# Reading a nanobody interface on a zinc-finger loop, one mutation at a time

The surface in question is awkward because it mixes several kinds of chemistry in a small space. On the target, helix residues L9, A79 and L80 offer greasy contact, while D82 brings negative charge. The neighbouring loops add a nonpolar ring at F87, an acid at E89, and polar side chains at N83, Q90 and N92. Much of what the loops present is bare backbone, which wants hydrogen-bonding partners. A binder has to cover the greasy parts without stranding the polar ones.

The target is a zinc finger DksA/TraR C4-type domain-containing protein from a Gammaproteobacteria bacterium. The structures and outcomes described here all come from a computer model's predictions; none was measured in a laboratory.

Target sequence: MEKLSNQQLAAIRKRLLQLEKNLSQQMEINRDAASIVALDQTSVGRVSRMGAIQQQSIALSTRRKTCLRLKRVQDALRALADNGYGFCEQCNELIAFERLLARPEANLCISCQNHADTKT

The binder is a nanobody, a single antibody domain that usually grips its target through three loops, CDR1 to CDR3. Numbering is sequential along each chain, not an antibody scheme.

Starting binder sequence: QVQLQESGGGLVQAGGSLRLSCAASGSISDAYRVGWYRQAPGKQREFVAISRGSTTNYAGSVKGRFTISRDNAKNTVYLQMNSLEPEDTAVYYCNVVINYKSYWGQGTQVTVSA

Backbone model:
């Protein structure tokens, strides 16, 4: 099959819009959690302050991961709007529909993604 | 249907520069993505540079040395290659993604001598 069907594209778009909504909400929640350390330092002792620093580190890491995924979702939605969705950025082959259904924000086919993962 | 023809390849000494051109037979102003890929002998084709909207991405090995651009009035995509190294030796292919289809040129040889 040389390209995704209109029905396949509609299903992918619906999933991307829900993902964008969910990830945007996580960014708002994560922003609040990332600021907790300042409040804890004014009201609690040294042991609670160490726990708050650990919690802030976790929240910052989660925020970076959420932000990266949200960017990929937004890029995928732009690709859909511009009639270019579904091509691997590394090899430019069409990404298998089952991969896109499972991870619609994917920018690499499974082969190129596995190669990139083994380099890290 | 779009046909792409690369030009501007050739033999150059290390440290030199080349500018590749890719002429399209039709309008590329509505293209989602334009890009350059390369294939060295015995290796898989690899990503070099992509331009989509206001975003450009480069392979780590060429970042800072290569620049992708395009001239929509001329339906042409360019790759400016500076500070060339022998490892840049490859056939360079132009690619355009438009209307959910991917189009490739036939390639142009770039050879960088030590």
């Amino acid at each position: 099959m040389e390209k995704l069907s209109n029905q396949q594209l509609a299903a992918i778009r619906k999933r991307l819009l829900q993902l964008e909504k969910n990830l945007s909400q996580q960014m708002e929640i994560n922003r609040d959690a990332a600021s907790i350390v300042a409040l804890d330092q004014t009201s609690v002792g040294r042991v609670s302050r160490m726990g708050a620093i650990q919690q802030q580190s976790i929240a910052l890491s989660t925020r970076r991961k959420t932000c990266l995924r949200l960017k990929r979702v937004q890029d995928a939605l732009r690709a859909l709007a511009d009639n270019g969705y579904g091509f691997c950025e590394q090899c430019n082959e069409l990404i298998a529909f089952e991969r896109l259904l499972a991870r619609p924000e994917a920018n690499l086919c499974i082969s190129c993604q596995n190669h990139a993962d083994t380099k890290t | 249907q779009v046909q792409l023809q690369e030009s501007g390849g050739g033999l150059v000494q290390a440290g030199g520069s080349l500018r590749l051109s890719c002429a399209a037979s039709g309008s590329i102003s509505d293209a989602y993505r334009v890009g350059w890929y390369r294939q060295a002998p015995g290796k898989q084709r690899e990503f070099v540079a992509i331009s989509r909207g206001s975003t450009t991405n480069y392979a780590g090995s060429v970042k800072g040395r290569f620049t992708i651009s395009r001239d929509n009035a001329k339906n042409t995509v360019y790759l400016q290659m500076n500070s060339l190294e022998p490892e840049d030796t490859a056939v360079y292919y132009c690619n355009v993604v438009i209307n959910y289809k991917s189009y490739w040129g036939q390639g142009t040889q770039v050879t960088v001598s030590a």

In the starting model, binder CDR1 places Y32 against target A79, D82 and G84, and R33 near C88, E89 and N92. Binder R52, in CDR2, forms salt bridges with target D75 and E89, and I50 sits against E89. CDR3 covers the middle: V97 rests on target G84 and F87, while Y100 reaches L9, L80, N83, G84 and Y85. Framework residues Y37, F47 and W104 fill in around target Q90, C91 and N92.

Each mutant below is compared with the parent, meaning the best design so far.

## 1. Y100F

Verdict on the Y100F mutant: an improved binder, by prediction. It becomes the new parent.

Residue 100 sits in CDR3. As tyrosine, it packs against target L9, N83, G84 and Y85, its side chain hydrogen-bonds to the backbone of L80, and its own backbone pairs with that of N83. Phenylalanine is the same ring without the hydroxyl, so the bond to L80 goes. The model also drops the packing on G84 and Y85, but keeps L9, N83 and the backbone pairing. The contact list alone would not predict a gain. One inference is that a less polar ring is more at home beside L9.

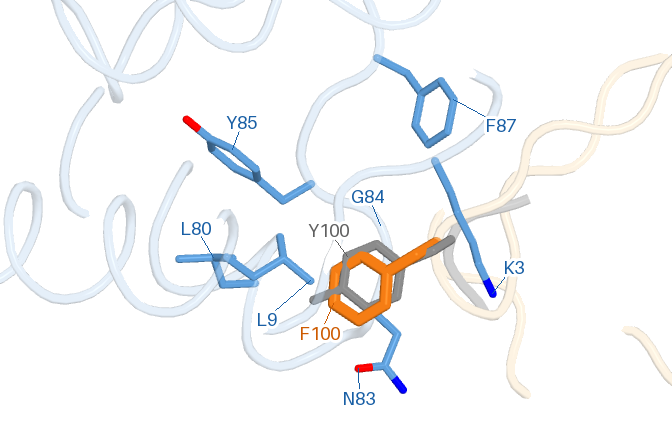
The Y100F mutation near target L9, L80 and N83, with the old side chain in gray, the new one in orange and the target's residues in blue. Here and below, any dashes link polar atoms that lie close in one sampled model; some don't hold up in repeat predictions, and the text doesn't count them.

## 2. F100I/K101E

The F100I/K101E mutant is predicted to engage the target less strongly than the parent does, so the parent stays.

In the parent, F100 packs on target L9 and N83, and its CDR3 neighbour K101 lies against target K3. The mutant swaps the aromatic ring for a smaller branched aliphatic chain and turns a positive charge negative. The acid might look attractive beside the lysine, but the model does not settle on a reliable placement for either new residue. The mutations came together, so the loss cannot be assigned to one of them.

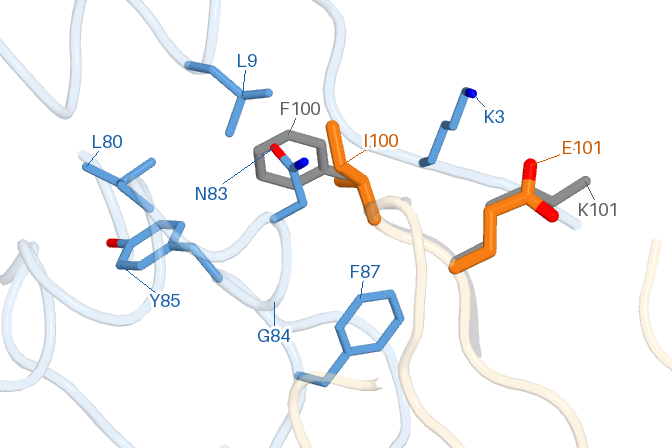
The F100I/K101E mutations near target K3, L9, L80 and N83.

## 3. R33Y/V97N

Modelled in complex with the target, the R33Y/V97N mutant is seemingly a much weaker binder. The parent is unchanged.

R33, in CDR1, hydrogen-bonds to target N92 in the parent, and V97, in CDR3, packs on G84 and F87. Tyrosine lacks arginine's positive charge, and asparagine puts a polar group where a nonpolar one had met the F87 ring. Either change could plausibly hurt, but the pair does not separate them, and the mutant's pose is too uncertain to show what replaces the old contacts.

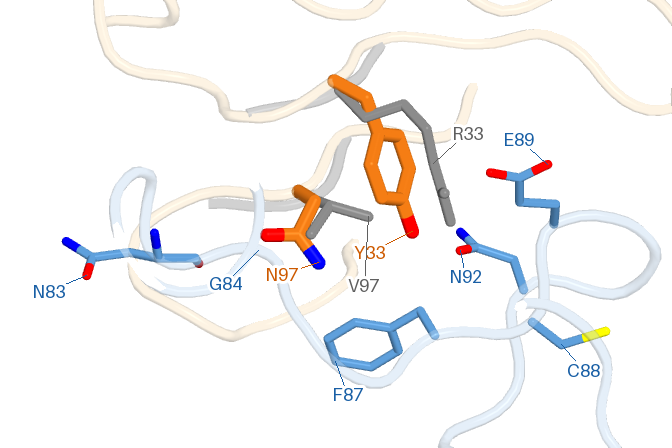
The R33Y/V97N mutations, laid onto the earlier design's pose, near target F87, E89 and N92.

## 4. I98L/S102W

Predicted affinity class for I98L/S102W: badly compromised. The parent carries on.

Both residues are in CDR3. I98 makes only marginal contact with target N83, and leucine is a close relative in size and polarity. S102 is more involved: it packs on target F87 and hydrogen-bonds to N92. Tryptophan is far larger than serine, and a plausible inference is that it does not fit in the space serine occupies. Still, the mutations were made together, and there is no dependable pose to confirm this.

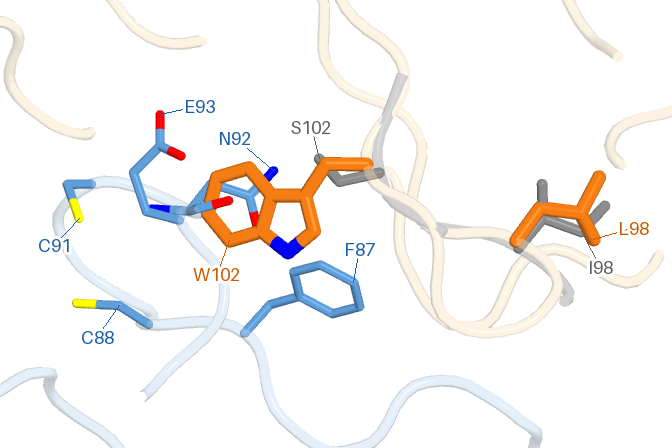
The I98L/S102W mutations, laid onto the earlier design's pose, near target F87, C91 and N92.

## 5. F100T

What F100T does, basically, is reduce binding, according to the model. The parent remains Y100F.

This is a single change at the centre of CDR3. Threonine keeps the backbone pairing with target N83 and still touches that residue, but the packing on L9 disappears. Nearby, binder K101 also loses its contact with target K3. Threonine is smaller and more polar than phenylalanine, so it probably covers the greasy L9 surface less well. The surviving backbone pairing is not enough to hold the parent's predicted strength.

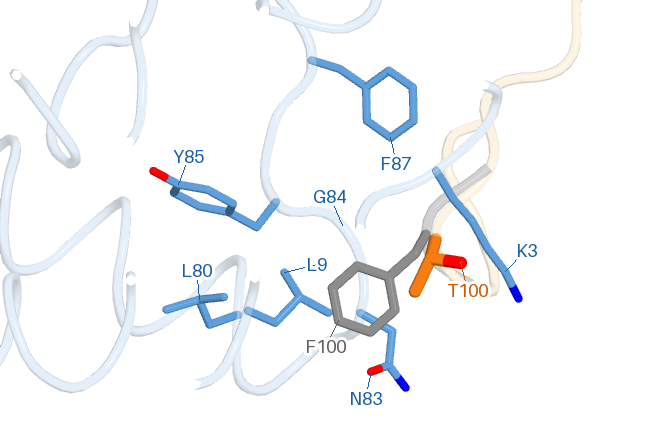
The F100T mutation near target K3, L9, L80 and N83.

## 6. N95T

Verdict on the N95T mutant: a much improved binder, by prediction. It becomes the new parent, carrying both Y100F and N95T.

Residue 95 lies at the start of CDR3, facing target N92. Asparagine hydrogen-bonds to N92; threonine does the same and also packs against it. Elsewhere, the backbone of binder N99 now pairs with that of target N83, while S102 gives up its hydrogen bond to N92. Threonine offers both a hydroxyl and a methyl group, which may suit a spot that calls for hydrogen bonding and close contact. These modest contact changes do not fully account for so large a predicted gain.

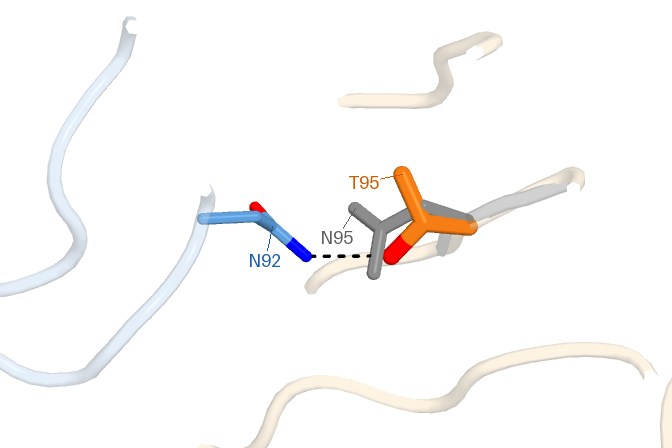
The N95T mutation beside target N92.

## 7. Y32S/K101V

The Y32S/K101V mutant is predicted to engage the target far less strongly than the parent does. The parent is kept.

Y32, in CDR1, packs on target A79, D82 and G84. Serine is too small to span that area; instead it contacts N83 and hydrogen-bonds to its backbone. At position 101, valine loses lysine's contact with target K3. The disturbance spreads to binder R33, which gives up its bonds to the backbone of F87 and C88 and its packing on E89, and touches F87 instead. Losing the broad tyrosine ring is a reasonable suspect, but K101V changed too.

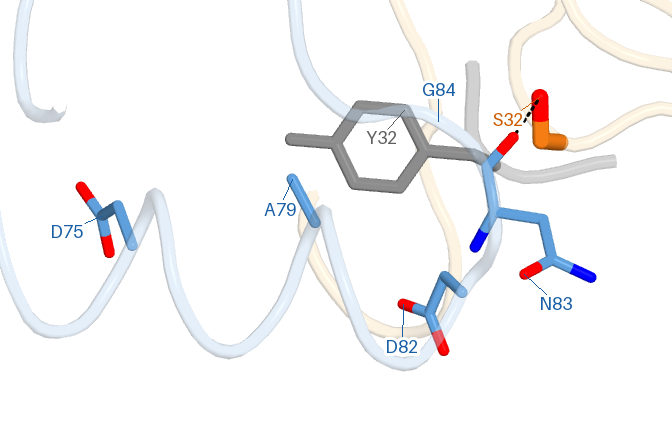
The Y32S mutation near target A79, D82, N83 and G84.

## 8. F100L

Modelled in complex with the target, the F100L mutant is seemingly a weaker binder, and the parent holds its place.

In this parent, F100 reaches target K3, L9, L80 and N83. Leucine is also nonpolar, and it retains K3, L9, N83 and the backbone pairing with N83. What goes is the contact with L80, along with the backbone pairing between binder N99 and target N83. The likely lesson is that greasiness alone does not replace the broader, flat aromatic ring here.

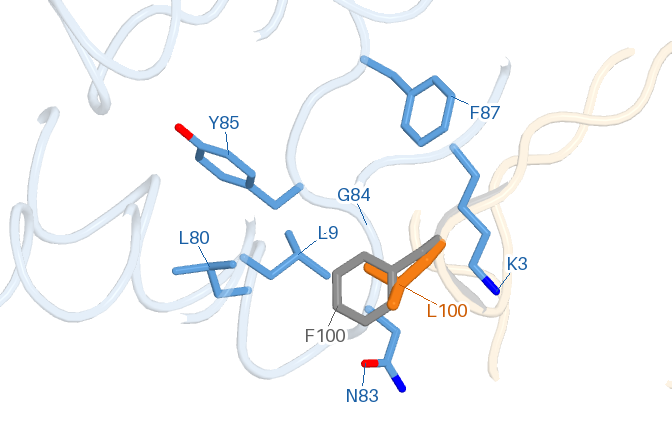
The F100L mutation near target K3, L9, L80 and N83.

## 9. R33V/F100Y

Predicted affinity class for R33V/F100Y: badly compromised. The parent does not change.

The second mutation restores the starting tyrosine at position 100. The first removes an arginine that, in the parent, hydrogen-bonds to target N92 and to the backbone of F87 and C88, and packs on E89. Valine has neither the charge nor the hydrogen-bonding groups to do that work, which probably matters beside an acid and exposed backbone. The double change leaves the shares unknown, and the model offers no trustworthy pose.

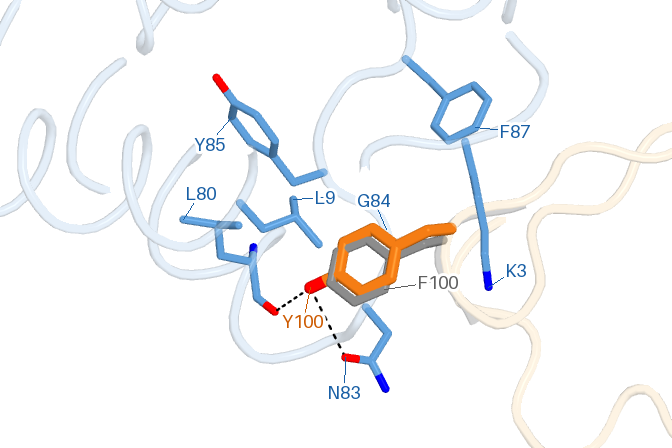
The F100Y mutation near target K3, L9, L80 and N83.

## 10. Y32D

What Y32D does, basically, is sharply reduce predicted binding. The parent stays in place.

This time position 32 changes alone. The parent's tyrosine lies over target A79, D82 and G84. Aspartate removes the ring and brings a negative charge close to D82, which is itself negative. Repulsion between like charges, added to the lost packing, is a sensible inference, though the mutant's own contacts cannot be read with confidence.

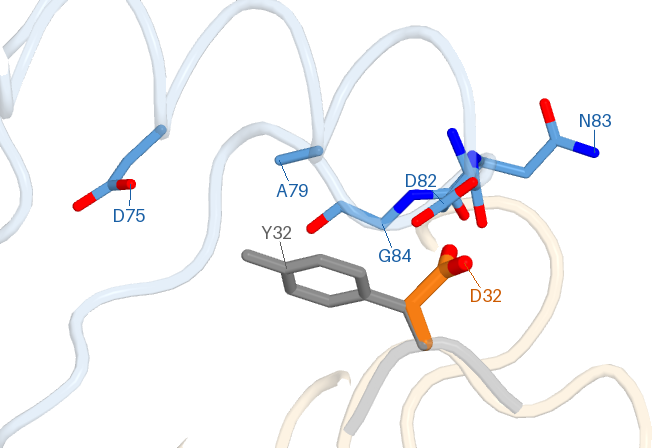
The Y32D mutation, laid onto the earlier design's pose, near target A79, D82 and G84.

## 11. I50F/S102A

Verdict on the I50F/S102A mutant: an improved binder, by prediction. It becomes the new parent, on top of Y100F and N95T.

Residue 50, in CDR2, packs on target E89 as isoleucine and still does as phenylalanine. Residue 102, in CDR3, packs on target F87 as serine and still does as alanine. The visible gain is elsewhere: the side chain of binder Y37 now hydrogen-bonds to the backbone of target Q90. Alanine is less polar than serine, which may suit the F87 ring, but the two mutations arrive together and the credit cannot be divided.

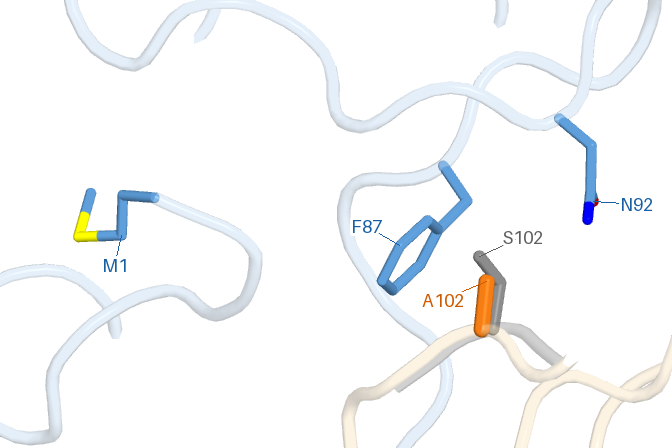
The S102A mutation near target M1, F87 and N92.

## 12. A102F

The A102F mutant is predicted to engage the target far less strongly than the parent does. The parent keeps its alanine.

That alanine packs on target F87. Putting a second phenylalanine next to the first might seem an easy way to gain ring contact, yet the model finds no convincing arrangement for it. Size is the likeliest reason: phenylalanine is much bulkier than alanine, and this position appears to have little room to spare.

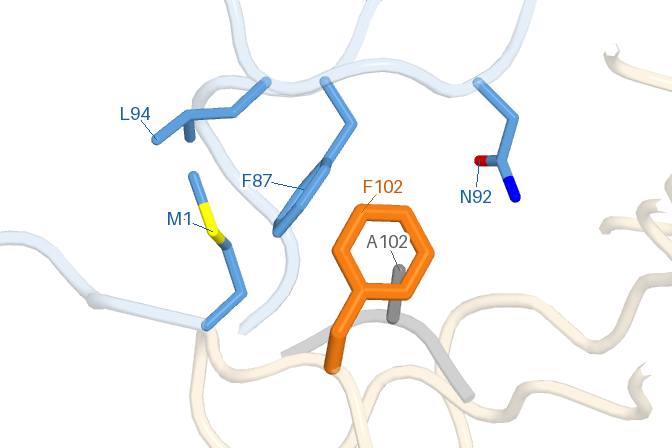
The A102F mutation near target M1, F87, N92 and L94.

## 13. V97I/Y103V

Modelled in complex with the target, the V97I/Y103V mutant is seemingly no different as a binder. The parent is retained.

Isoleucine is a slightly larger nonpolar side chain than valine, and it keeps the same packing on target G84 and F87. Y103, late in CDR3, has no lasting contact with the target, and neither does its valine replacement. Some hydrogen bonds do vanish, from binder R33 to the backbone of F87 and between the backbones of binder N99 and target N83, without a clear predicted cost.

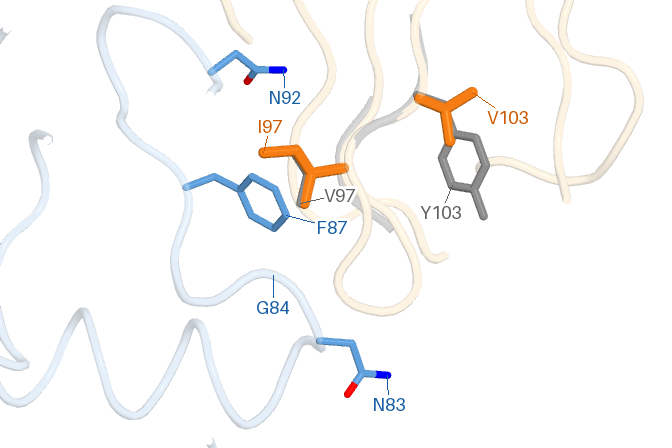
The V97I/Y103V mutations near target N83, G84, F87 and N92.

## 14. Y103V

Predicted affinity class for Y103V: unaltered. The parent stays as it was.

Here the change at 103 stands alone. Neither tyrosine nor valine holds a steady contact with the target, which fits the flat result. The backbone pairing between binder N99 and target N83 is again missing, so that pairing does not seem decisive by itself.

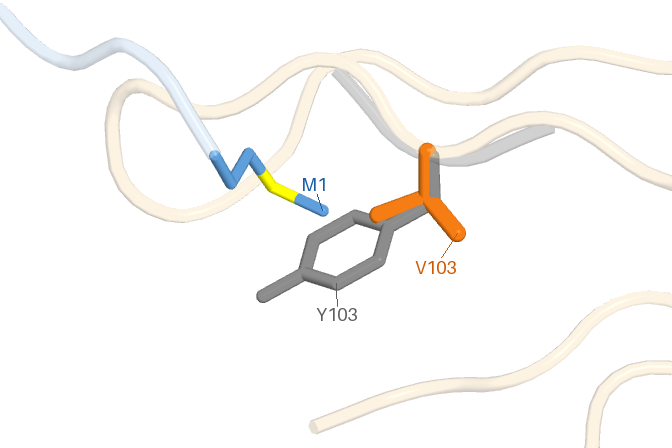
The Y103V mutation near target M1.

## 15. F50R

What F50R does, basically, is leave predicted binding as it was. The parent is not replaced.

F50 packs on target E89. Arginine trades that for a hydrogen bond from its side chain to the backbone of E89, while framework residue F47 loses its packing on target Q90. A positive charge near an acid is reasonable chemistry, but it brings no clear predicted advantage over the ring.

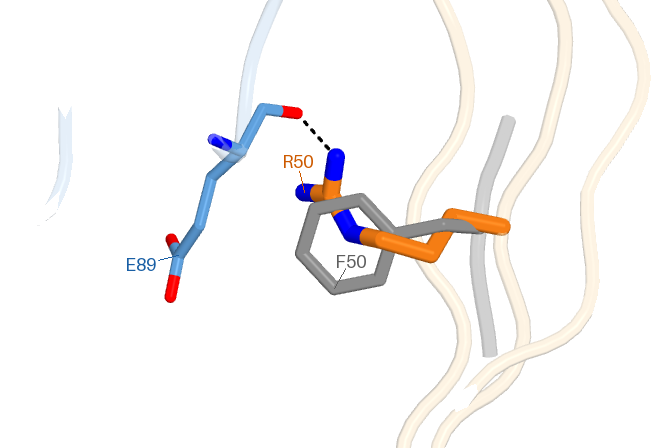
The F50R mutation beside target E89.

## 16. N99K/Y103V

Verdict on the N99K/Y103V mutant: an equivalent binder, by prediction. The parent continues unchanged.

Binder N99 meets target N83 through its backbone, and lysine preserves that pairing. Since the side chain is not what makes the contact, tolerance of a different one is unsurprising. Y103V again adds no steady contact with the target.

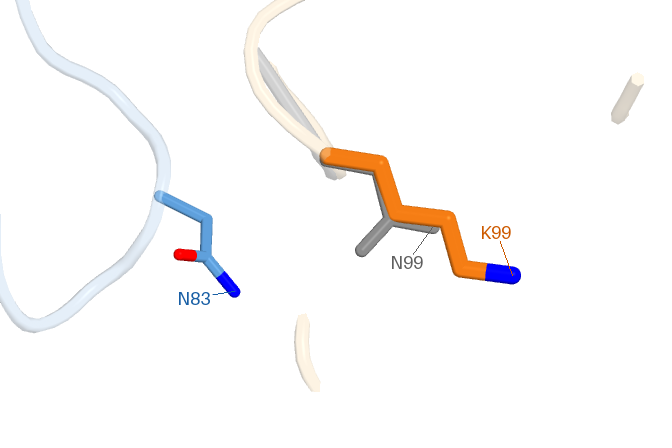
The N99K mutation beside target N83.

## 17. T95N

The T95N mutant is predicted to engage the target less strongly than the parent does, and the parent stands.

This restores the starting asparagine in the improved background. Asparagine still hydrogen-bonds to target N92, and here it packs on it as well, so the direct contacts do not explain the loss. The model does drop the hydrogen bond from binder Y37 to the backbone of Q90. The preference for threonine recurs in both backgrounds, but its cause remains open.

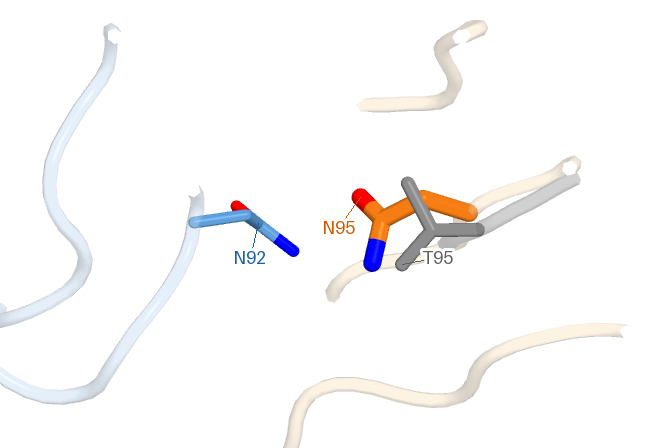
The T95N mutation beside target N92.

## The best design and what this target wants

The overall best is the I50F/S102A mutant, which also carries Y100F and N95T. It is predicted to bind far better than the starting design.

Final binder sequence: QVQLQESGGGLVQAGGSLRLSCAASGSISDAYRVGWYRQAPGKQREFVAFSRGSTTNYAGSVKGRFTISRDNAKNTVYLQMNSLEPEDTAVYYCTVVINFKAYWGQGTQVTVSA

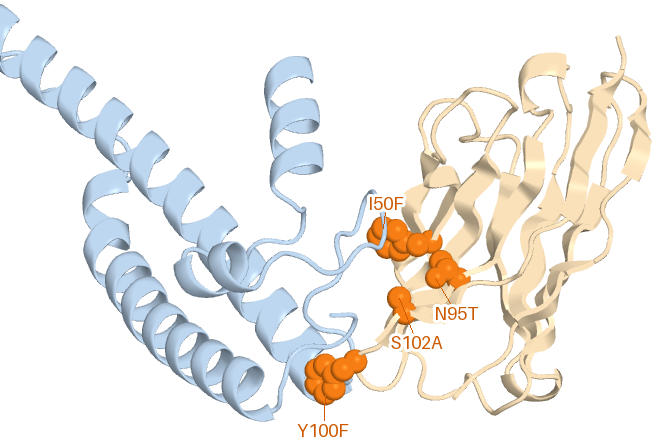
The whole final complex, with the target in pale blue, the binder in pale orange and the side chains that differ from the start shown as orange spheres.

The predictions favor a nonpolar aromatic side chain at binder position 100, over target L9, L80 and N83. Phenylalanine outranks tyrosine, leucine and threonine in single changes; isoleucine also fares worse, but only alongside K101E.

At position 95, they favor threonine facing target N92. Asparagine can make the same hydrogen bond, yet ranks lower both times the two are compared.

Position 102, against target F87, seems to want something small. Phenylalanine is strongly disfavored there, and tryptophan fails in a pair. Alanine looks suitable, though its advantage over serine was never isolated from I50F.

In CDR1, keep the tyrosine at 32 over target A79, D82 and G84, and avoid an acid there. Arginine at 33, near target E89 and N92, looks worth keeping, but it was replaced only in pairs, so its importance is inferred.

Position 97 accepts valine or isoleucine against target F87; a polar asparagine is suspect, though tested only with R33Y. Positions 50, 99 and 103 look more forgiving, which leaves room to adjust other properties. R52, Y37, F47 and W104 also touch the target in the final model, but none was varied, so their contacts suggest a role without proving one.